A tyrosine near the C-terminus of a bacterial ATP-cone domain-containing protein offers a binder two things at once: a flat ring to lean on and a hydroxyl to hydrogen-bond with. It sits in a loop beside a largely helical surface, and that site is the target for the antibody Fv we follow here.

Target sequence: MRKMEKKMVVKRDGTNEEFDRNKVFNSIVGATGTPEEAEKITSGIESWVNNSMEPIKTLDIRSRVAAALKGTNPTAAQLYETYEKPA

Starting Fv: VH: EVQLVESGGGLVQPGGSLRLSCAASGFTLSIYTMHWVRQAPGKGLEWVASILSVAGLKSYADSVKGRFTISADTSKNTAYLQMNSLRAEDTAVYYCARNEFGIYDDDFTGFKLDYWGQGTLVTVSS VL: DIQMTQSPSSLSASVGDRVTITCRASQSIYSEVAWYQQKPGKAPKLLIYSTSNLQSGVPSRFSGSRSGTDFTLTISSLQPEDFATYYCQQFNYYSRTWTFGQGTKVEIK

Computed backbone of the complex, before any changes:
């Protein structure tokens, strides 16, 4: 477990940011996922990021969340996939 | 440009009913969580109700459950608040607000009410 | 059920002062807090979202932070246009309900 180690992720513009599990959790709840689904998926993403030997892209995290939701909550998956960035 | 325009406020007697409208333009209402937030004269903000139309999700404050119904007509890009069994304490300016959610790869996650209408006054008085 | 308690309920300050407003959640929460400014007769205006992110067009003298269940809005150098009432807001993801703090009125000294 690497709880104290700061893992970095690569944003679309190529810059880095610290992985924040709460961003994953909140994005799932915003797409109408239940807190239980959000915690389960977030924990899986967190484990994947912490164990990865290569830099993880934020777009890959987004894709994994959407795929996980599709299996358990198709409505949330659809909302997550159809999100339009606000003007 | 994003705009929200509330209408339908007015004077009504206790026990009466009123229907508020929130006409949205500049975005597709059904994919955002829409809110009604009220403010009694000289008082703070109170959240009343929300709807996310594409998910069929509605939420209500305890103070209005059973009396108020939020809805939307996606073909008119409009949200509604049906207020029944009105009481003096329901007197307030009623605001419509848009709430969005961010997805993980965005520059934010969470909830924010980024656009508000100018409000419509509901007065419940004998 | 989560309550947001703002403190102080009002304060008087001079232009140039550092102003701090606190919202305390009644229990631990997972979600973030947003901050709004409201002037008389106007709709609220979003200042801060996700606890510390500045909304577009908001001056950099506004900032937000968190320590445990305490969320703080800071105005580093108060300006004449900052005299207003400020509200925090949070979301309860279990009940899917929103809660505003009771507000903090900032007045000119």
């Amino acid at each position: 477990m690497r709880k104290m180690e700061k893992k970095m992720v690569v944003k679309r513009d190529g810059t880095n940011e610290e992985f924040d599990r709460n961003k994953v959790f909140n994005s799932i709840v915003g797409a109408t996922g239940t807190p239980e689904e959000a915690e389960k998926i977030t924990s899986g993403i967190e484990s994947w990021v912490n164990n990865s030997m290569e830099p993880i892209k934020t777009l890959d995290i987004r894709s994994r969340v959407a795929a996980a939701l599709k299996g358990t909550n198709p409505t949330a998956a659809q909302l997550y996939e159809t999100y339009e960035k606000p003007a | 440009e994003v705009q929200l325009v509330e209408s339908g406020g007015g004077l009504v007697q206790p026990g009466g009913s009123l229907r508020l409208s929130c006409a949205a333009s500049g975005f597709t209402l059904s994919i955002y969580t829409m809110h009604w937030v009220r403010q009694a004269p000289g008082k703070g903000l109170e959240w009343v109700a929300s709807i996310l139309s594409v998910a069929g999700l509605k939420s209500y404050a305890d103070s209005v459950k059973g009396r108020f119904t939020i809805s939307a007509d996606t073909s008119k890009n409009t949200a509604y608040l049906q207020m029944n069994s009105l009481r003096a304490e329901d007197t307030a300016v009623y605001y419509c607000a848009r709430n969005e959610f961010g997805i993980y790869d965005d520059d934010f996650t969470g909830f924010k009410l980024d656009y508000w209408g100018q409000g419509t006054l509901v007065t419940v008085s004998s | 059920d989560i309550q947001m308690t703002q403190s102080p309920s009002s304060l008087s300050a001079s232009v140039g002062d550092r102003v701090t407003i606190t919202c305390r959640a009644s229990q631990s929460i997972y979600s973030e807090v947003a901050w709004y400014q409201q002037k008389p007769g106007k709709a609220p205006k979003l200042l801060i979202y996700s606890t510390s992110n500045l909304q577009s067009g908001v001056p950099s003298r506004f900032s937000g932070s968190r320590s445990g269940t305490d969320f703080t809005l800071t105005i580093s150098s108060l300006q004449p246009e900052d005299f207003a009432t400020y509200y925090c807001q949070q979301f309860n993801y279990y009940s899917r309900t929103w809660t505003f703090g009771q507000g903090t009125k900032v007045e000119i000294k």

Every structure and binding effect below comes from computation, with nothing measured in the lab. Binder residues carry H: or L: for the heavy or light chain, target residues have no prefix, and numbering runs sequentially along each chain.

At the start, CDR-H3 makes most of the contacts. H:F101 and H:I103 rest against that tyrosine, Y83, while H:Y104 lies among K23, V24, T58 and I61. CDR-L3 covers F25, V29 and P35. Each step tries one or more swaps on the template, meaning the best design so far.

Step 1: What does L:R96->M do in CDR-L3?

Result: Predicted affinity is essentially unchanged, and the template stays. The arginine donates a hydrogen bond to the backbone of V29. Methionine cannot, but it settles against G33, while H:F111 picks up N26 and L:Y94 lets go of P35. A long, flexible side chain seems able to trade the polar contact for a nonpolar one.

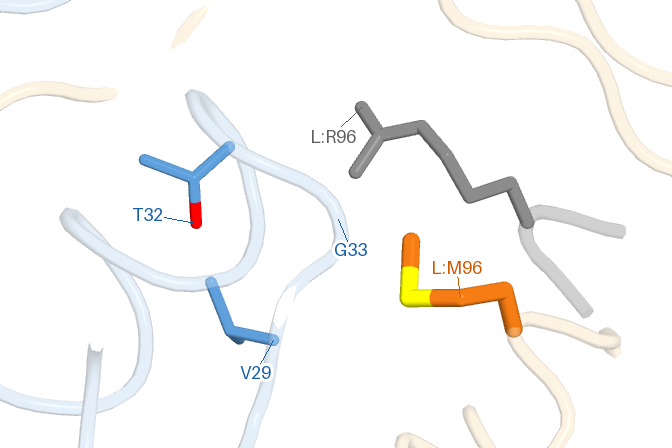
L:R96->M near V29, T32 and G33, with the old side chain gray, the new one orange and target residues blue. Each close-up shows one of several predicted models, with close polar atoms joined by dashes; some don't hold up in repeat predictions, and the text doesn't count them.

Step 2: And L:R96->T at the same position?

Result: This version is predicted to bind far worse and is dropped. The model finds no reliable placement for it, so there are no new contacts to interpret. Since methionine is tolerated, lost charge alone is an unlikely cause. Short, branched threonine may simply lack the reach of the other two.

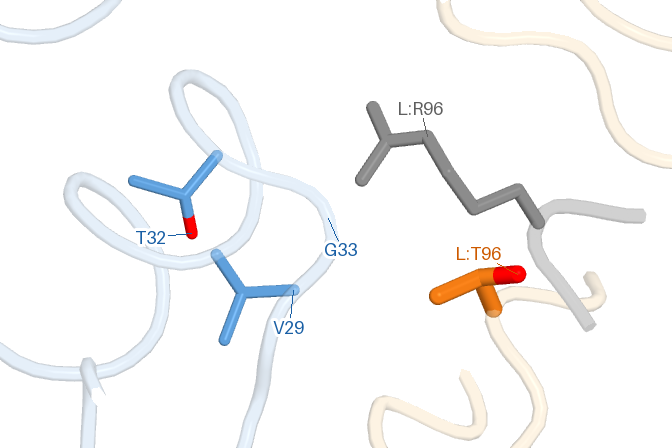
L:R96->T with V29, T32 and G33 of the target.

Step 3: How does H:I31->F fare in CDR-H1?

Result: Predicted affinity increases, making this the new template. The isoleucine has no lasting contact with the target, whereas phenylalanine reaches Y83, and ring-against-ring contact is a plausible source of the gain. CDR-H3 adjusts too: the backbone of H:Y104 gains a hydrogen bond to S27 and that of H:D105 one to K23, although H:D105 stops pressing against T58 and R62.

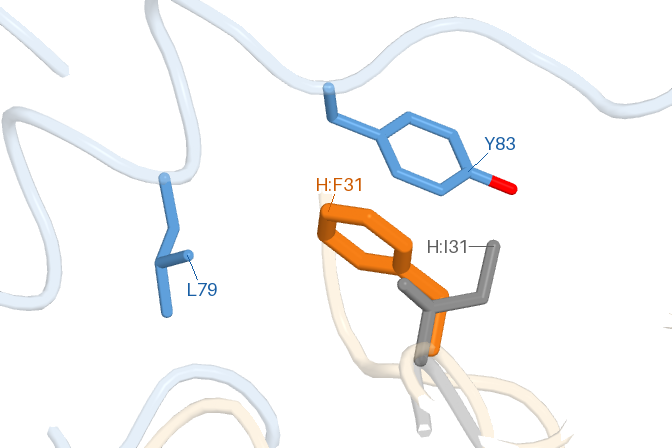
H:I31->F beside L79 and Y83, with the old binder laid onto the new pose.

Step 4: What comes of H:D106->E in CDR-H3?

Result: The two designs are about level by the score, so we keep the aspartate. In the template it lies against K11, hydrogen-bonds to T58 and the R12 backbone, and forms a salt bridge with R12. Glutamate preserves all this and adds a backbone bond to K23, but H:D105 loses its own bond to K23 and its salt bridge with R62. The longer acid appears to reshuffle contacts without net benefit.

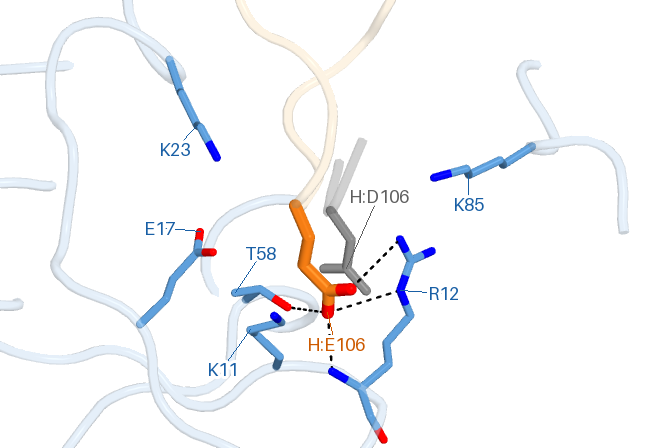
H:D106->E among K11, R12, E17, K23, T58 and K85.

Step 5: What about H:D106->T?

Result: Predicted affinity decreases, and the swap is set aside. Threonine keeps none of the aspartate's contacts, and the backbone bonds from H:Y104 to S27 and H:D105 to K23 disappear as well. It offers no charge to R12, and its branching close to the backbone may also suit this loop poorly.

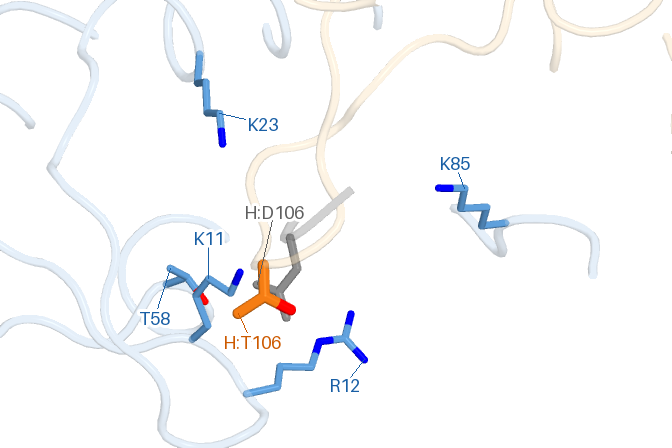
H:D106->T shown with K11, R12, K23, T58 and K85.

Step 6: What happens with H:L52->F/L:Y30->P, in CDR-H2 and CDR-L1?

Result: The pair is inferior by the score and is not kept. Where leucine only grazes G30 and T32, phenylalanine lies against G30 and G33. Proline, however, gives up the tyrosine's contact with F25, and CDR-H3 loses the S27 hydrogen bond and the R62 salt bridge. Neither swap is tested alone, so we cannot say which is responsible.

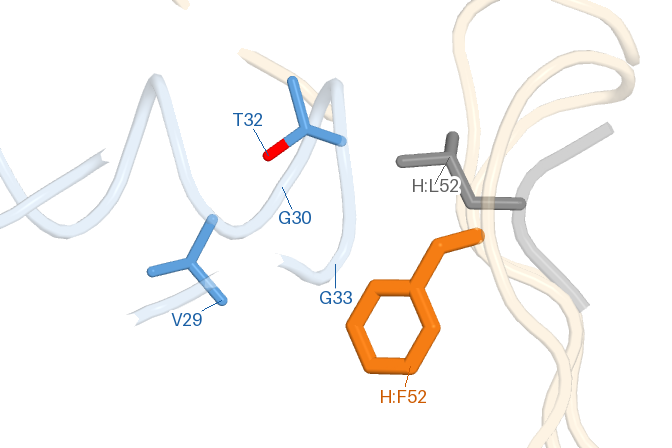
H:L52->F near V29, G30, T32 and G33, with the old binder superimposed on the new pose.

Step 7: Does L:Y93->F in CDR-L3 change the picture?

Result: Predicted affinity is higher, and the template takes the swap. Both rings cover F25, V29 and P35, but removing the hydroxyl removes a hydrogen bond to N26. That bond is evidently dispensable in the model, perhaps because a plain ring suits this greasy patch and has no polar group to strip of water. Elsewhere, H:E100 gains a hydrogen bond to Y83.

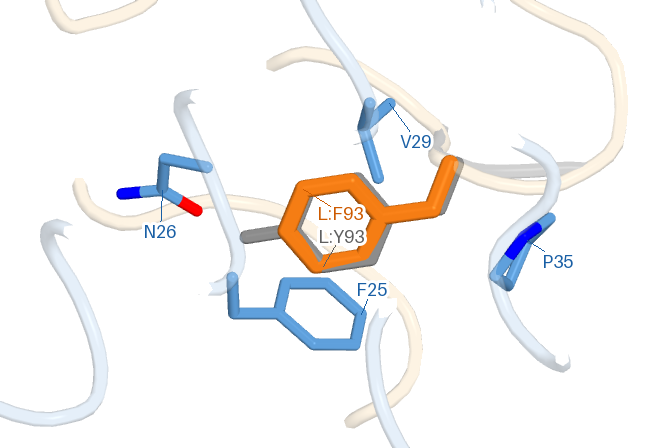
L:Y93->F with F25, N26, V29 and P35.

Step 8: How does CDR-H3 respond to H:D106->G/H:T109->P?

Result: The design is predicted to bind better, so both swaps go forward. Glycine gives up the contacts with K11 and R12, retaining only a backbone hydrogen bond to K23. Position H:109 has no steady contact before or after. Meanwhile H:A55 replaces H:V54 against L79, L:Y94 hydrogen-bonds to E36, and H:E100 loses its bond to Y83.

Glycine permits unusual backbone angles and proline restricts them, so together they may favor the loop's bound shape. Neither can take the credit alone, but an acid at H:106 is not essential in this combination.

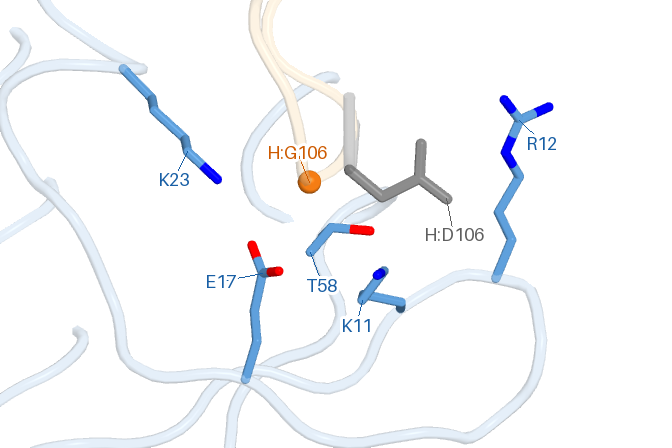
H:D106->G alongside K11, R12, E17, K23 and T58.

Step 9: What is the effect of H:F108->H, also in CDR-H3?

Result: Predicted affinity is lower, so phenylalanine stays. Its ring spans K23, N26 and S27, while histidine holds K23 and N26 but misses S27. The bond from L:Y94 to E36 also goes. A smaller, more polar ring probably covers this helix face less well.

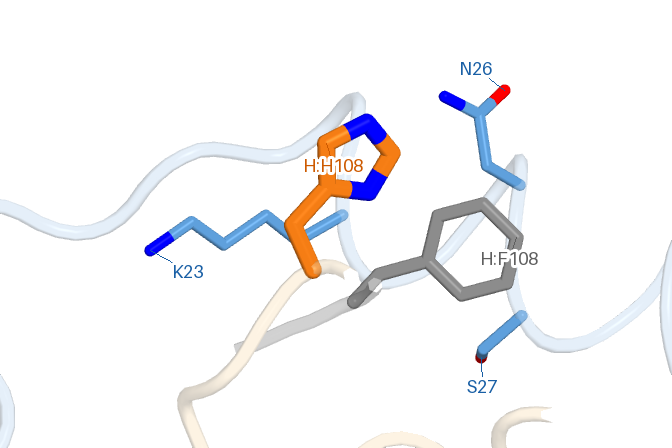
H:F108->H against K23, N26 and S27.

Step 10: What if we make H:G102->K in the same loop?

Result: The lysine variant is predicted to bind worse and is discarded. Glycine only brushes S27 and Y83. Lysine makes fuller contact with Y83, but H:Y104 loses its bond to S27 and H:D105 its salt bridge with R12. The loop may need glycine's small size or flexibility here.

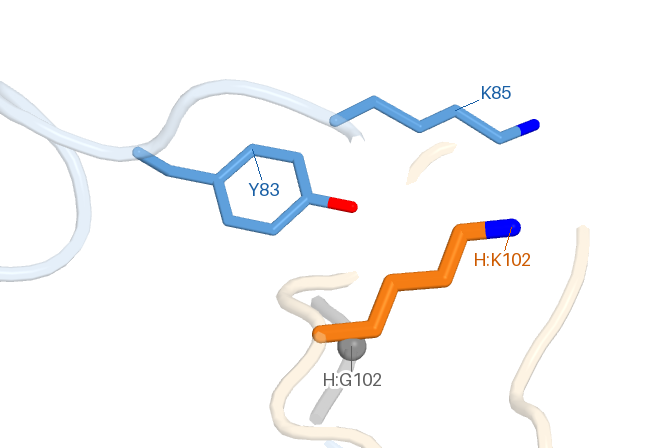
H:G102->K next to Y83 and K85.

Step 11: Where does H:V54->T/H:Y104->K, in CDR-H2 and CDR-H3, take us?

Result: Predicted affinity decreases sharply, leaving the template in place. H:54 is marginal either way, just skimming L79 and, as threonine, Y83. H:Y104 is deeply engaged, with its side chain against K23, V24, T58 and I61 and its backbone bonded to S27 and Y80. Lysine maintains none of this. Replacing a broad ring with a charged chain is the likelier cause, though the pairing prevents a firm assignment.

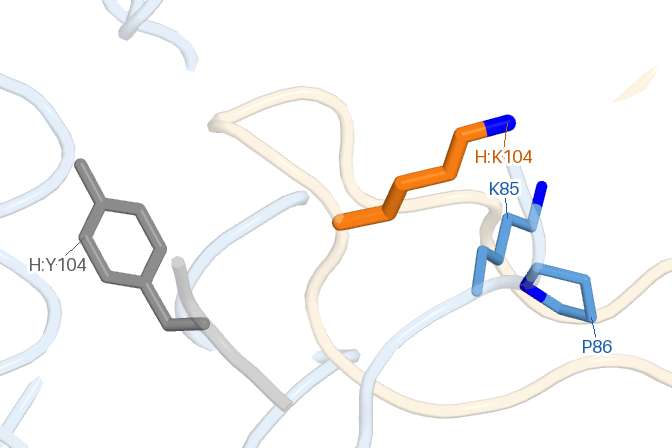
H:Y104->K with K85 and P86, the old binder overlaid on the new pose.

Step 12: How does H:F108->Y compare?

Result: Tyrosine is inferior by the score, and we retain phenylalanine. The new ring touches K23 but leaves N26 and S27, and the bonds from H:Y104 to S27 and L:Y94 to E36 vanish. L:E32 does gain a hydrogen bond to N26. Taken with histidine, this suggests the position prefers a wholly nonpolar ring.

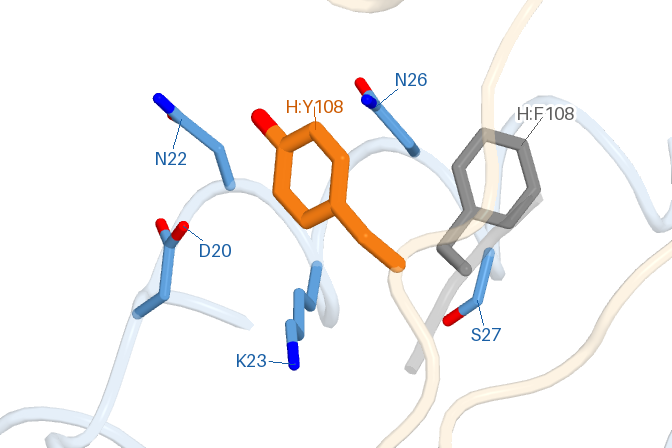
H:F108->Y near D20, N22, K23, N26 and S27.

Step 13: What do H:G102->K/H:F108->H do together?

Result: Predicted affinity is lower than the template's, so neither is adopted. Lysine now just grazes S27 and Y83, as glycine does, and histidine keeps only K23. The bond from H:Y104 to S27 is again missing. Each swap is unfavorable alone, and combining them brings no rescue.

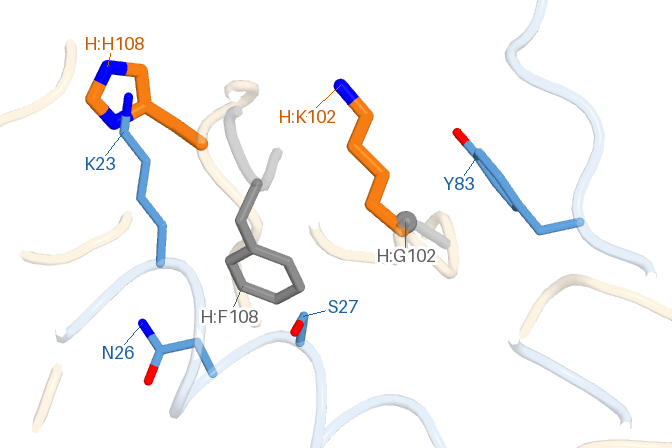
H:G102->K/H:F108->H with K23, N26, S27 and Y83.

Step 14: What does H:E100->Y bring to CDR-H3?

Result: Predicted affinity decreases, and glutamate remains. It sits at the fringe of Y83 and P86, whereas tyrosine both leans on Y83 and hydrogen-bonds to it. That looks attractive locally, but H:Y104 loses its bond to S27. The bulky ring may nudge the loop out of position.

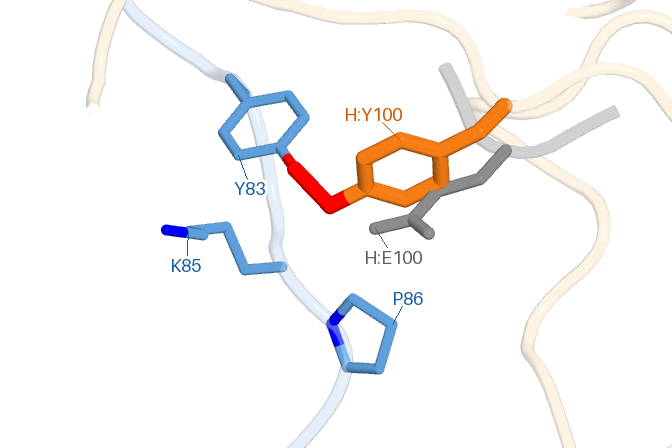
H:E100->Y beside Y83, K85 and P86.

Step 15: What follows from H:K112->G, near the base of CDR-H3?

Result: This design is predicted to bind much worse and is not carried forward. Neither residue holds a contact with the target, so direct interactions cannot explain the drop. H:F111 comes away from G30 and H:Y104 loses its backbone bond to Y80, hinting that glycine loosens the loop's support.

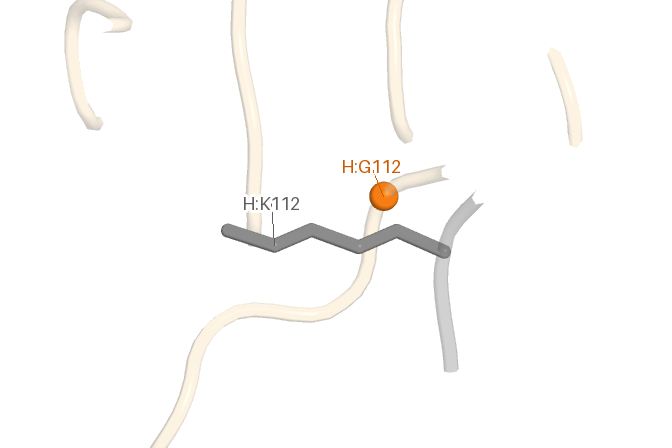
H:K112->G, with no target residue close enough to be drawn.

The best design overall is the template from step 8, carrying H:I31->F/H:D106->G/H:T109->P/L:Y93->F. It is predicted to bind far better than the start, with moderate confidence in the modelled interface.

Final Fv: VH: EVQLVESGGGLVQPGGSLRLSCAASGFTLSFYTMHWVRQAPGKGLEWVASILSVAGLKSYADSVKGRFTISADTSKNTAYLQMNSLRAEDTAVYYCARNEFGIYDGDFPGFKLDYWGQGTLVTVSS VL: DIQMTQSPSSLSASVGDRVTITCRASQSIYSEVAWYQQKPGKAPKLLIYSTSNLQSGVPSRFSGSRSGTDFTLTISSLQPEDFATYYCQQFNFYSRTWTFGQGTKVEIK

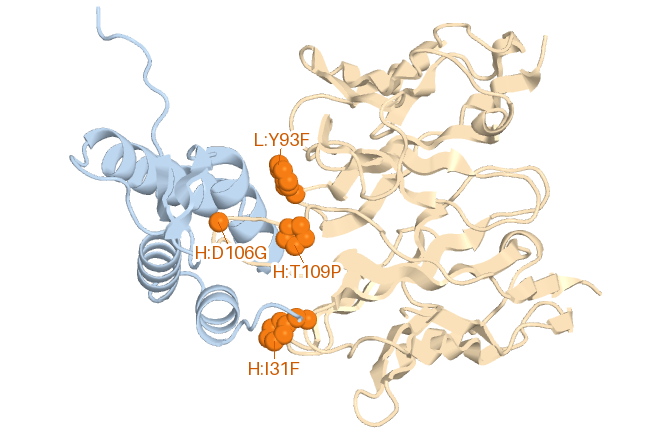
The whole final complex, with the target pale blue, the binder pale orange and side chains that differ from the start as orange spheres.

So what does this target want? The predictions favor a binder built around aromatic and other nonpolar side chains. H:F31, H:F101 and H:I103 surround Y83, and H:Y104 covers K23, V24, T58 and I61. Phenylalanine is preferred at H:108, against K23, N26 and S27, and at L:93, against F25 and V29. Position L:96 appears to need a long side chain. Polar contacts complete the interface, with H:D105 paired to R12, H:D107 to K23 and L:Y94 to E36, although H:D107 also sits near the like-charged E17.

The predictions also favor protecting the shape of CDR-H3: keep H:G102, H:K112 and the H:G106/H:P109 pair. Avoid threonine at L:96 or H:106, polar rings at H:108, tyrosine at H:100 and probably lysine at H:104. Be wary of any new contact that costs the backbone bond from H:Y104 to S27, since its loss repeatedly accompanies lower predicted affinity.